# Side-chain changes in a nanobody directed at the SET domain of mouse inactive histone-lysine N-methyltransferase 2E

Target SET domain: PPVESHIQKNKKILKSAKDLPPDALIIEYRGKFMLREQFEANGYFFKRPYPFVLFYSKFHGLEMCVDARTFGNEARFIRRSCTPNAEVRHEIEEGTIHLYIYSIQSIPKGTEITIAFD

Starting nanobody (VHH, 123 residues): EVQLVESGGGLVQPGGSLRLSCAASGFEIELYFMSWVRQAPGKGLEWIGRISNDGSTKYNPSLKSLVTISRDNSKNTLYLQMNSLRAEDTATYYCARARGGHSGGTIEGLGYWGQGTTVTVSS

Co-folded model of the target and the binder:
Amino acid sequence: PPVESHIQKNKKILKSAKDLPPDALIIEYRGKFMLREQFEANGYFFKRPYPFVLFYSKFHGLEMCVDARTFGNEARFIRRSCTPNAEVRHEIEEGTIHLYIYSIQSIPKGTEITIAFD
Amino acid sequence: EVQLVESGGGLVQPGGSLRLSCAASGFEIELYFMSWVRQAPGKGLEWIGRISNDGSTKYNPSLKSLVTISRDNSKNTLYLQMNSLRAEDTATYYCARARGGHSGGTIEGLGYWGQGTTVTVSS
Repeated sequence: PPVESHIQKNKKILKSAKDLPPDALIIEYRGKFMLREQFEANGYFFKRPYPFVLFYSKFHGLEMCVDARTFGNEARFIRRSCTPNAEVRHEIEEGTIHLYIYSIQSIPKGTEITIAFD
Repeated sequence: EVQLVESGGGLVQPGGSLRLSCAASGFEIELYFMSWVRQAPGKGLEWIGRISNDGSTKYNPSLKSLVTISRDNSKNTLYLQMNSLRAEDTATYYCARARGGHSGGTIEGLGYWGQGTTVTVSS
């Protein structure tokens, strides 16, 4: 696989396992999909940040989130950066939305993979 | 340079099986969605299926029972296994790489194509 998780300073992070060109498919962000307002209404979200939750707004103006706290994959360990080297894109497959992490520049082997802040 | 070269086509009798290969160069197939598409003589393009970077597959529902897509990342090669072939499966078969941001589930999302290999199913 093009990415692997590592322990660094007691946190898991994602690093590239090989040199990646721009526009390479890295990993699907898997989890429980819901509208952002459903997520916010369901929890006491004012208590804490949500490190295993991805917010996404580029599908027909809907504010969505993917909650990877209980059901998800290694994509949930991706960190945020002001200078990201990857981004989230969506695909529709048989009426179901999927979120994928793609490189947006060359990423040398061993480099941490990051996406923009929400 | 990105290249896709299909092989393994030829003449086969109805009910027969055939495995097509697609040798890729200039990129690593595990970093993209990869697809198979066919075109029967005088017909439009028909999407067969695609394989994701994690190896998961999706297929055209009308062909799902007849085909299997697989790959060997160490040989950078994509495969299409076809079984129980019929005369209507006569076509040129293409492998293709999806454009970035596309799942390979539509023909319009495919950005690089091979030249194709011809399969003829005939008694």

The site on the target combines strand residues, including I26, E28, E91, E93, H98 and Y100, with loop residues such as K18, L25, R30 and E94. In the starting design, CDR1 of the binder pairs two glutamates with target K18 and lays L31 and F33 on nonpolar surface. CDR2 forms salt bridges with target R30 and E93, and CDR3 reaches target E91.

All structures and binding outcomes described here come from computation, and none has been measured. Each mutant is compared with its parent, the best design up to that point. Residues are numbered sequentially along each chain, not by an antibody convention.

## CDR2 and CDR1 at the charged parts of the site

The first mutant combines R50H and K58Y in CDR2. In the parent, R50 forms a salt bridge with target E93, while K58 only grazes target E93, E94 and H98. Computationally, the binder carrying both changes binds more favorably than the parent, and both are carried forward. H50 hydrogen-bonds to E93 and lies against it, and the Y58 ring rests on E93, E94 and H98. Elsewhere, binder E30 gains contact with target P1 and P2, while binder D54 comes close to the like-charged target E28. Closer packing may outweigh the loss of positive charge near an acidic patch, although neither change can be credited alone.

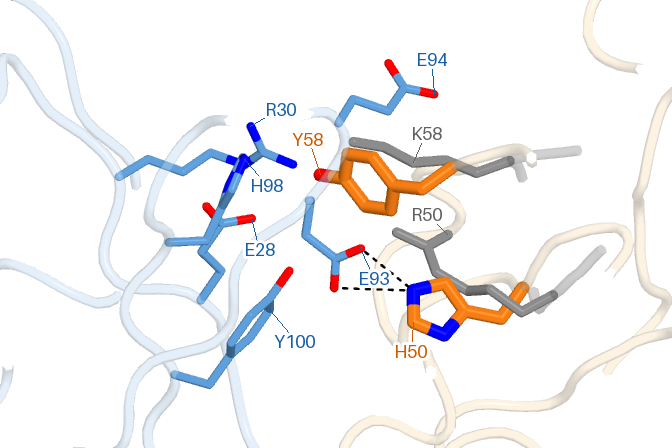
R50H and K58Y near target E93, E94 and H98, with old side chains in gray, new ones in orange and target residues in blue. In every panel, a dashed line is a polar contact in that particular model; the description keeps to bonds found in a majority of the models.

E28D shortens an acidic side chain of binder CDR1 that forms a salt bridge with target K18. With this change, the predicted affinity rises, and D28 becomes part of the parent. Aspartate makes the same salt bridge, so the contacts do not explain the gain. The shorter chain may give up less conformational freedom on pairing.

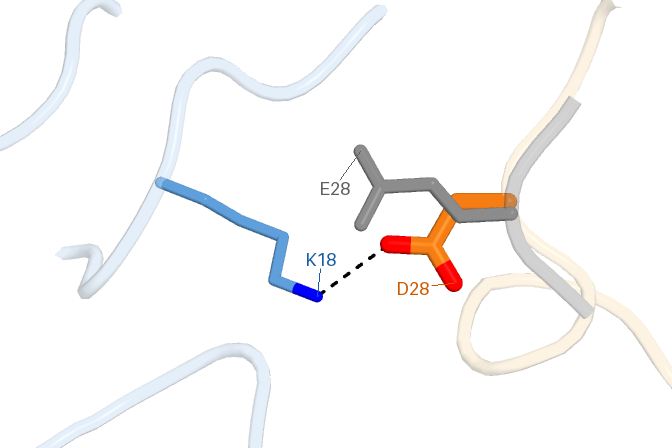
Binder change E28D beside target K18.

T57A and Y58K alter adjacent CDR2 residues, of which T57 brushes target E94 and Y58 covers target E93, E94 and H98. The predicted binding outlook is neutral, and the parent is retained. A57 has no persistent contact, and K58 lies against E94 alone. Hydrogen bonds from binder H50 to target E93 and from binder S56 to target R30 disappear. The thinner interface does not account for an unchanged outcome, and the two changes could be offsetting each other.

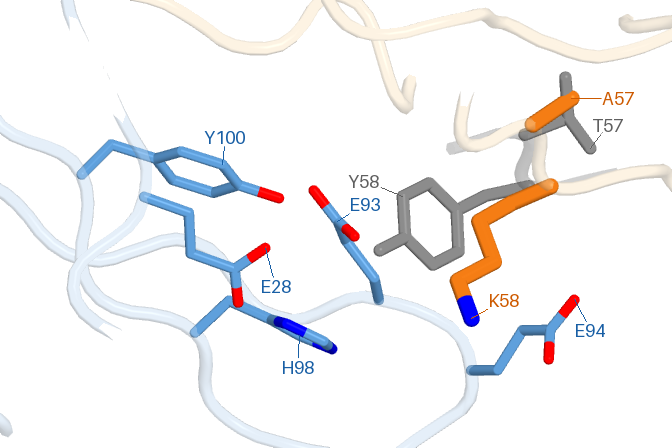
T57A and Y58K with target E93, E94, H98 and Y100.

## CDR3 and CDR2 along the strands and adjoining loops

G101E adds an acidic side chain to a CDR3 glycine whose backbone hydrogen-bonds to target R89 and to the backbone of target D23. If the binder takes on this change, its engagement is expected to be severely impaired, so the glycine stays. No reliable bound arrangement emerges. The close backbone approach may leave no room for a side chain, and a carboxylate could also be repelled by D23.

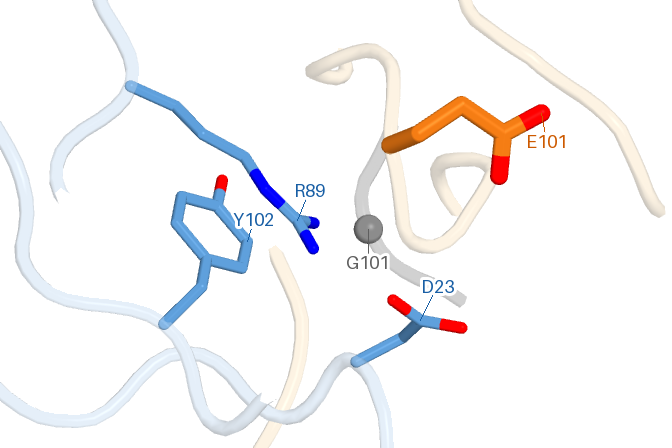
G101E with target D23, R89 and Y102.

Y58N replaces the binder ring that lies over target E93, E94 and H98 with a small amide. This mutant is predicted to be strongly affinity-lowering and is set aside. N58 makes only glancing contacts, and the backbone of binder Y59 loses its hydrogen bond to target E94. Binder N53 gains contact with target P2. Asparagine is probably too small to cover the surface that tyrosine occupies or to steady the neighboring backbone.

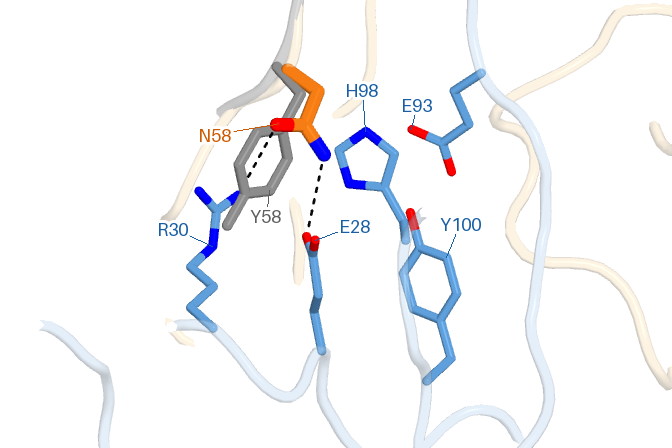
Y58N near target E93, H98 and Y100, with the old binder laid onto the new pose.

L31Q and D54E pair a CDR1 change with one in CDR2. Binder L31 nestles among target P2, L20, P21 and A24 and shares a backbone hydrogen bond with target L25, while binder D54 forms a salt bridge with target R30, close to target E28. With both changes engineered in, the target is predicted to find the binder a much looser partner, and neither is kept. The complex cannot be modelled with confidence. A polar amide in a nonpolar patch and a longer acid near target E28 are both plausible causes.

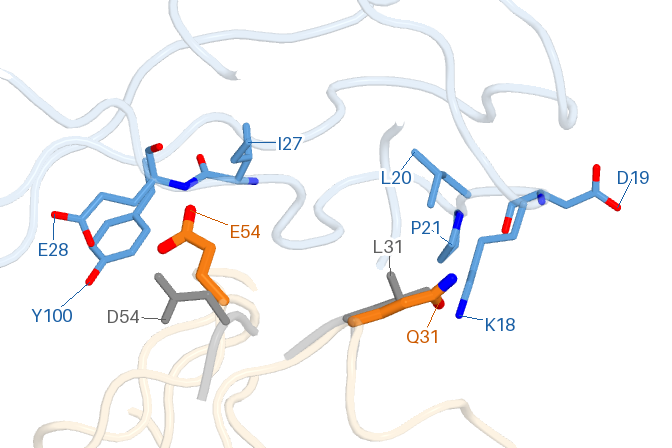
L31Q and D54E near target L20, P21, I27 and E28, with the mutant laid onto the parent's pose.

S103R enlarges a CDR3 serine that touches target E91 and hydrogen-bonds to it. Computationally, this binder compares very unfavorably with the parent, which is retained. R103 still lies against E91 and bonds to it through its backbone, but forms no salt bridge despite the opposite charges. These modest differences do not explain so large a loss, though arginine may be too long to take over the bond made by the serine hydroxyl.

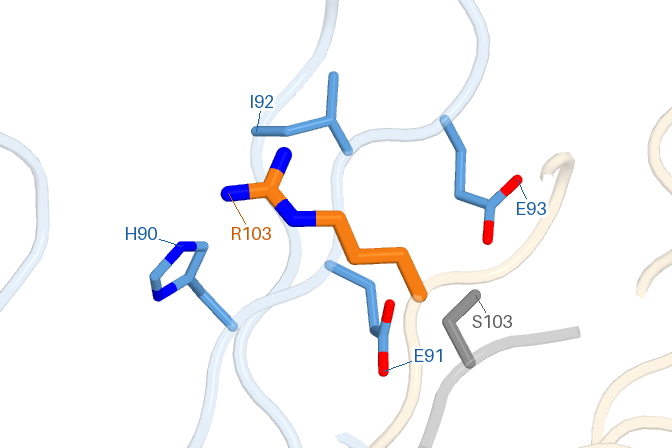
S103R beside target H90, E91, I92 and E93.

## CDR1 and CDR2 around target L25 and Y100

L31F and Y58K change the binder leucine lying against target P2, L20, P21 and A24 and the tyrosine over target E93, E94 and H98. The modelled affinity falls sharply, and the mutant is dropped. It has no dependable bound structure. Because Y58K was tolerated alongside T57A, suspicion falls on the bulk of phenylalanine, but this pair does not isolate it.

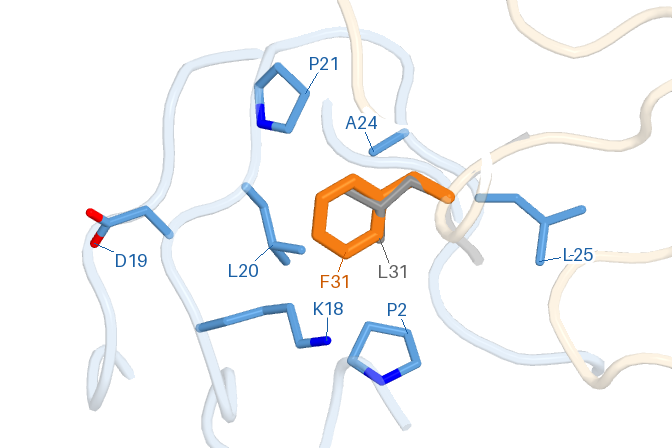
L31F among target P2, L20, P21, A24 and L25.

N53L removes a binder amide that rests on target L25 and hydrogen-bonds to the backbone of target I26. The predicted outlook is strongly negative, and N53 remains. The binder's position on the target becomes uncertain. Leucine is similar in size to asparagine but its side chain cannot hydrogen-bond, which suggests that the polar link to the target backbone matters more here than nonpolar contact.

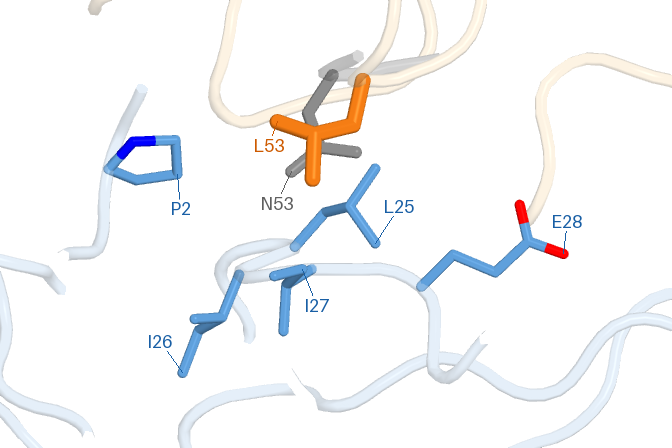
N53L beside target L25, I26, I27 and E28.

L31V and Y58L put smaller aliphatic residues at the binder positions facing the target's nonpolar patch around L20 and its E93, E94 and H98 surface. If the binder takes on both, its engagement is expected to be greatly weakened, and the parent stands. V31 keeps target P2, A24 and the backbone bond to L25, but no longer reaches L20 or P21. L58 loses target H98, and the hydrogen bonds from binder H50 and Y59 also go. Both sites appear underfilled, with the share of each unknown.

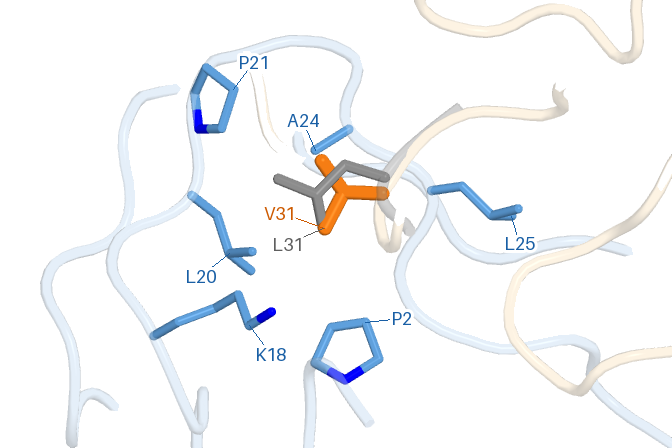
L31V with target P2, L20, P21 and A24.

F33G deletes the binder ring that sits on target L25 and Y100, and Y58F takes the hydroxyl from the ring over target E93, E94 and H98. The pair is computed to be strongly affinity-lowering and is not adopted. No trustworthy pose is obtained. Losing the whole F33 side chain seems the larger disturbance, although a role for the hydroxyl cannot be excluded.

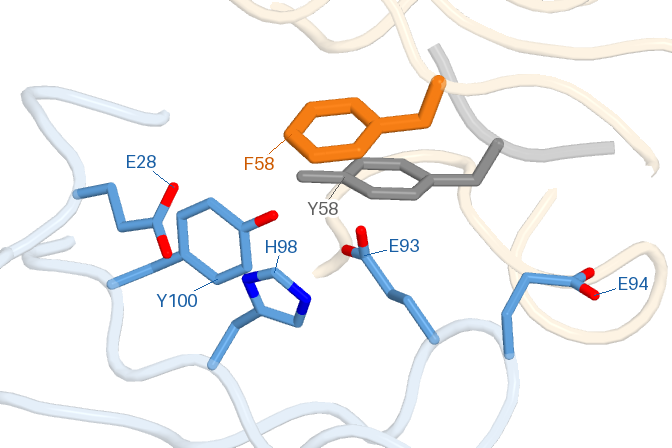
Y58F with target E93, E94, H98 and Y100.

S52W and N53L alter a binder serine in marginal contact with target Y100 and the asparagine bonded to the backbone of target I26. The target is predicted to find this mutant a far looser partner, so the parent is unchanged. The binding mode is unresolved. N53L causes a large predicted loss by itself, so the result shows only that tryptophan does not rescue it.

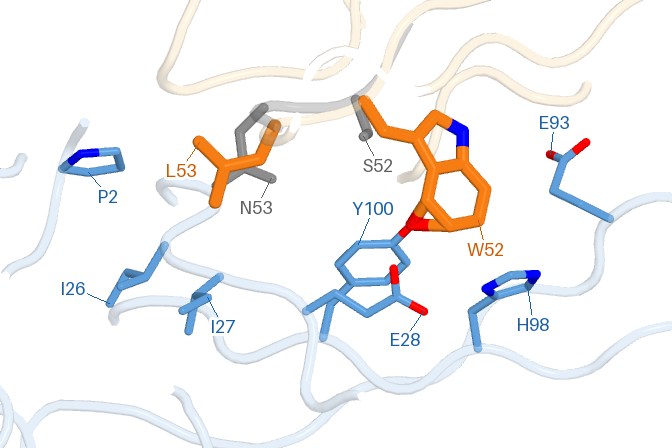
S52W and N53L near target I26, E28, H98 and Y100.

## The CDRs near target loop residues D23, K18 and E94

G100R places a long, basic side chain on a CDR3 glycine that only skims target D23. Computationally, the mutant binds far less favorably than the parent and is discarded. A salt bridge with D23 might seem available, but there is no reliable complex to support one. The loop may depend on the small size or backbone freedom of glycine.

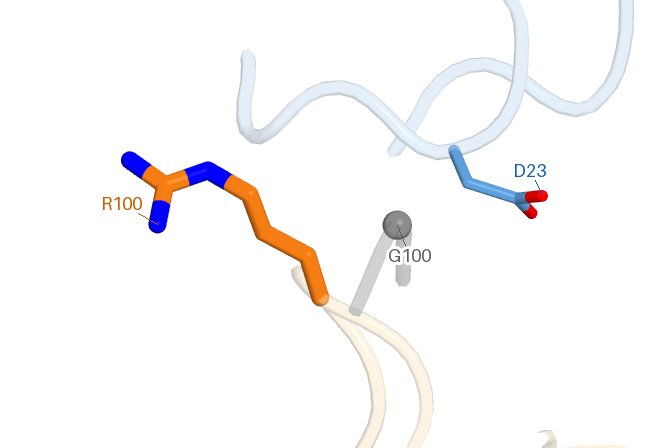
G100R beside target D23.

D28M exchanges the binder aspartate paired with target K18 for an uncharged side chain. The predicted affinity drops steeply, and D28 is kept. The mutant cannot be placed on the target with any certainty. Since glutamate and aspartate both form the salt bridge, the missing negative charge is the likely cause.

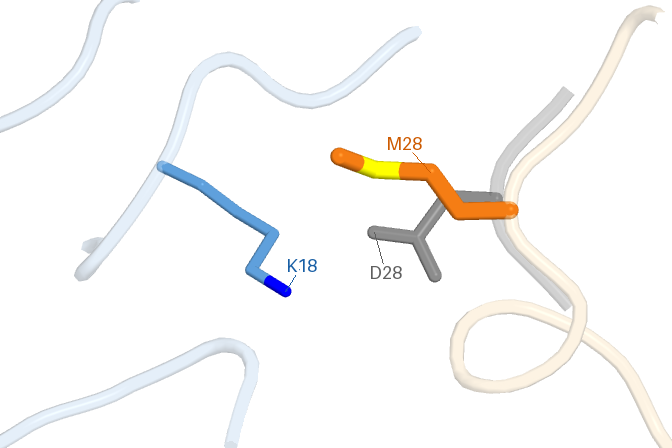
D28M beside target K18.

N53I and G101A change binder residues that hydrogen-bond to the target backbone at I26 and D23, respectively. The computed outlook is strongly negative, and neither change is carried forward. No well-defined complex results. Isoleucine, like leucine, lacks the amide at position 53, and even a methyl group might crowd position 101, so either change could be responsible.

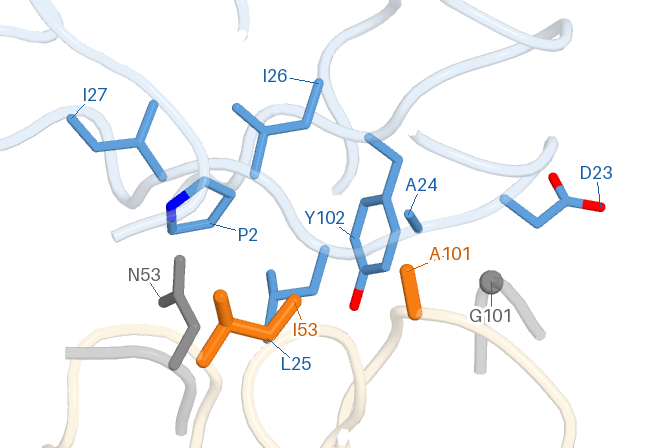
N53I and G101A near target D23, L25, I26 and Y102, with the mutant laid onto the parent's pose.

L31Y introduces a phenol ring where the binder leucine meets target P2, L20, P21 and A24. With this change, engagement is expected to be severely impaired, and leucine stays. The bound geometry is too uncertain to assign contacts. Together with the mutants containing glutamine, phenylalanine or valine here, each of which had a second change, the result suggests a patch fitted to the size and nonpolar character of leucine.

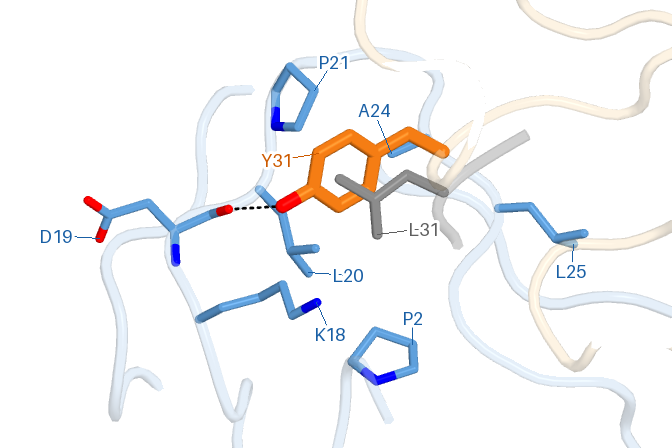
L31Y among target P2, L20, P21, A24 and L25.

T57A, now on its own, trims the CDR2 threonine that lightly touches target E94. This mutant is predicted to be affinity-enhancing, and the change is kept. A57 makes no lasting contact with the target, so the contacts offer no explanation, and an indirect effect on CDR2 conformation is possible. The result also suggests that, in the earlier pairing with Y58K, a benefit from alanine masked a cost of losing tyrosine.

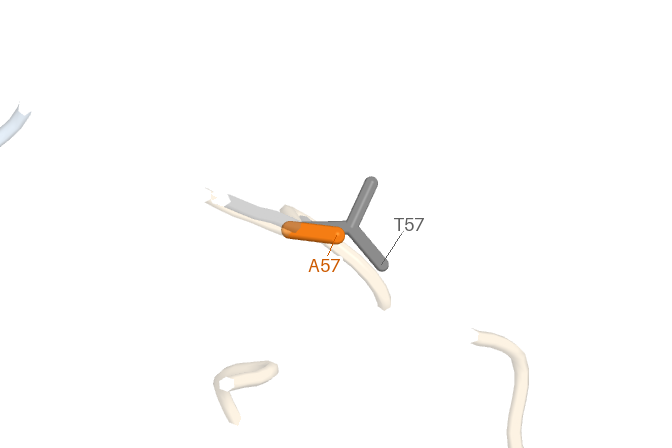
T57A in the binder, with no target residue close enough to be drawn.

## The interface as a whole

The best design overall carries E28D, R50H, T57A and K58Y. It is predicted to bind far better than the starting nanobody, and its interface is modelled with confidence.

Final nanobody: EVQLVESGGGLVQPGGSLRLSCAASGFDIELYFMSWVRQAPGKGLEWIGHISNDGSAYYNPSLKSLVTISRDNSKNTLYLQMNSLRAEDTATYYCARARGGHSGGTIEGLGYWGQGTTVTVSS

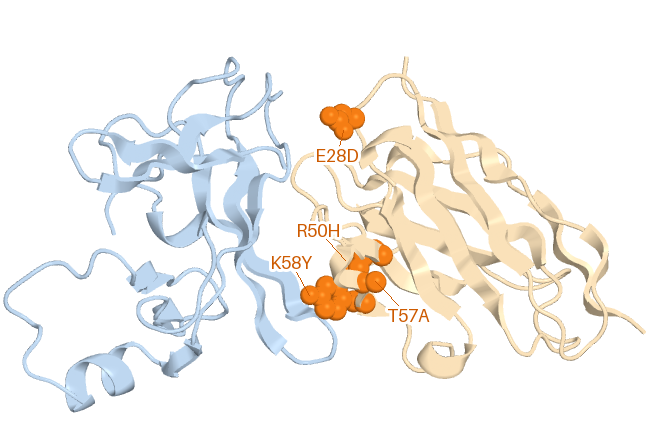
The whole final complex, with the target in pale blue, the binder in pale orange and side chains that differ from the start as orange spheres.

In CDR1, the predictions favor acidic residues at binder positions 28 and 30 to pair with target K18, with aspartate preferred at 28. They favor leucine at 31 against target P2, L20, P21 and A24. The ring of binder F33 on target L25 and Y100 is probably worth keeping, although it was changed only as part of a pair.

In CDR2, the favored design uses the N53 amide to bond to the target backbone, and D54 and S56 to engage target R30. Binder H50 and Y58 meet the target's E93, E94 and H98 surface through ring packing and hydrogen bonding, supported at E94 by the binder's Y59 backbone and framework K64. Alanine is preferred to threonine at 57. In CDR3, small residues are favored: glycines at 100 and 101 near target D23, and serine at 103 against target E91.

The predictions argue against placing large charged side chains at those CDR3 positions, even opposite a complementary charge. They also disfavor removing the charge at binder position 28, resizing the leucine at 31, making 53 nonpolar, or replacing the ring at 58 with a small amide.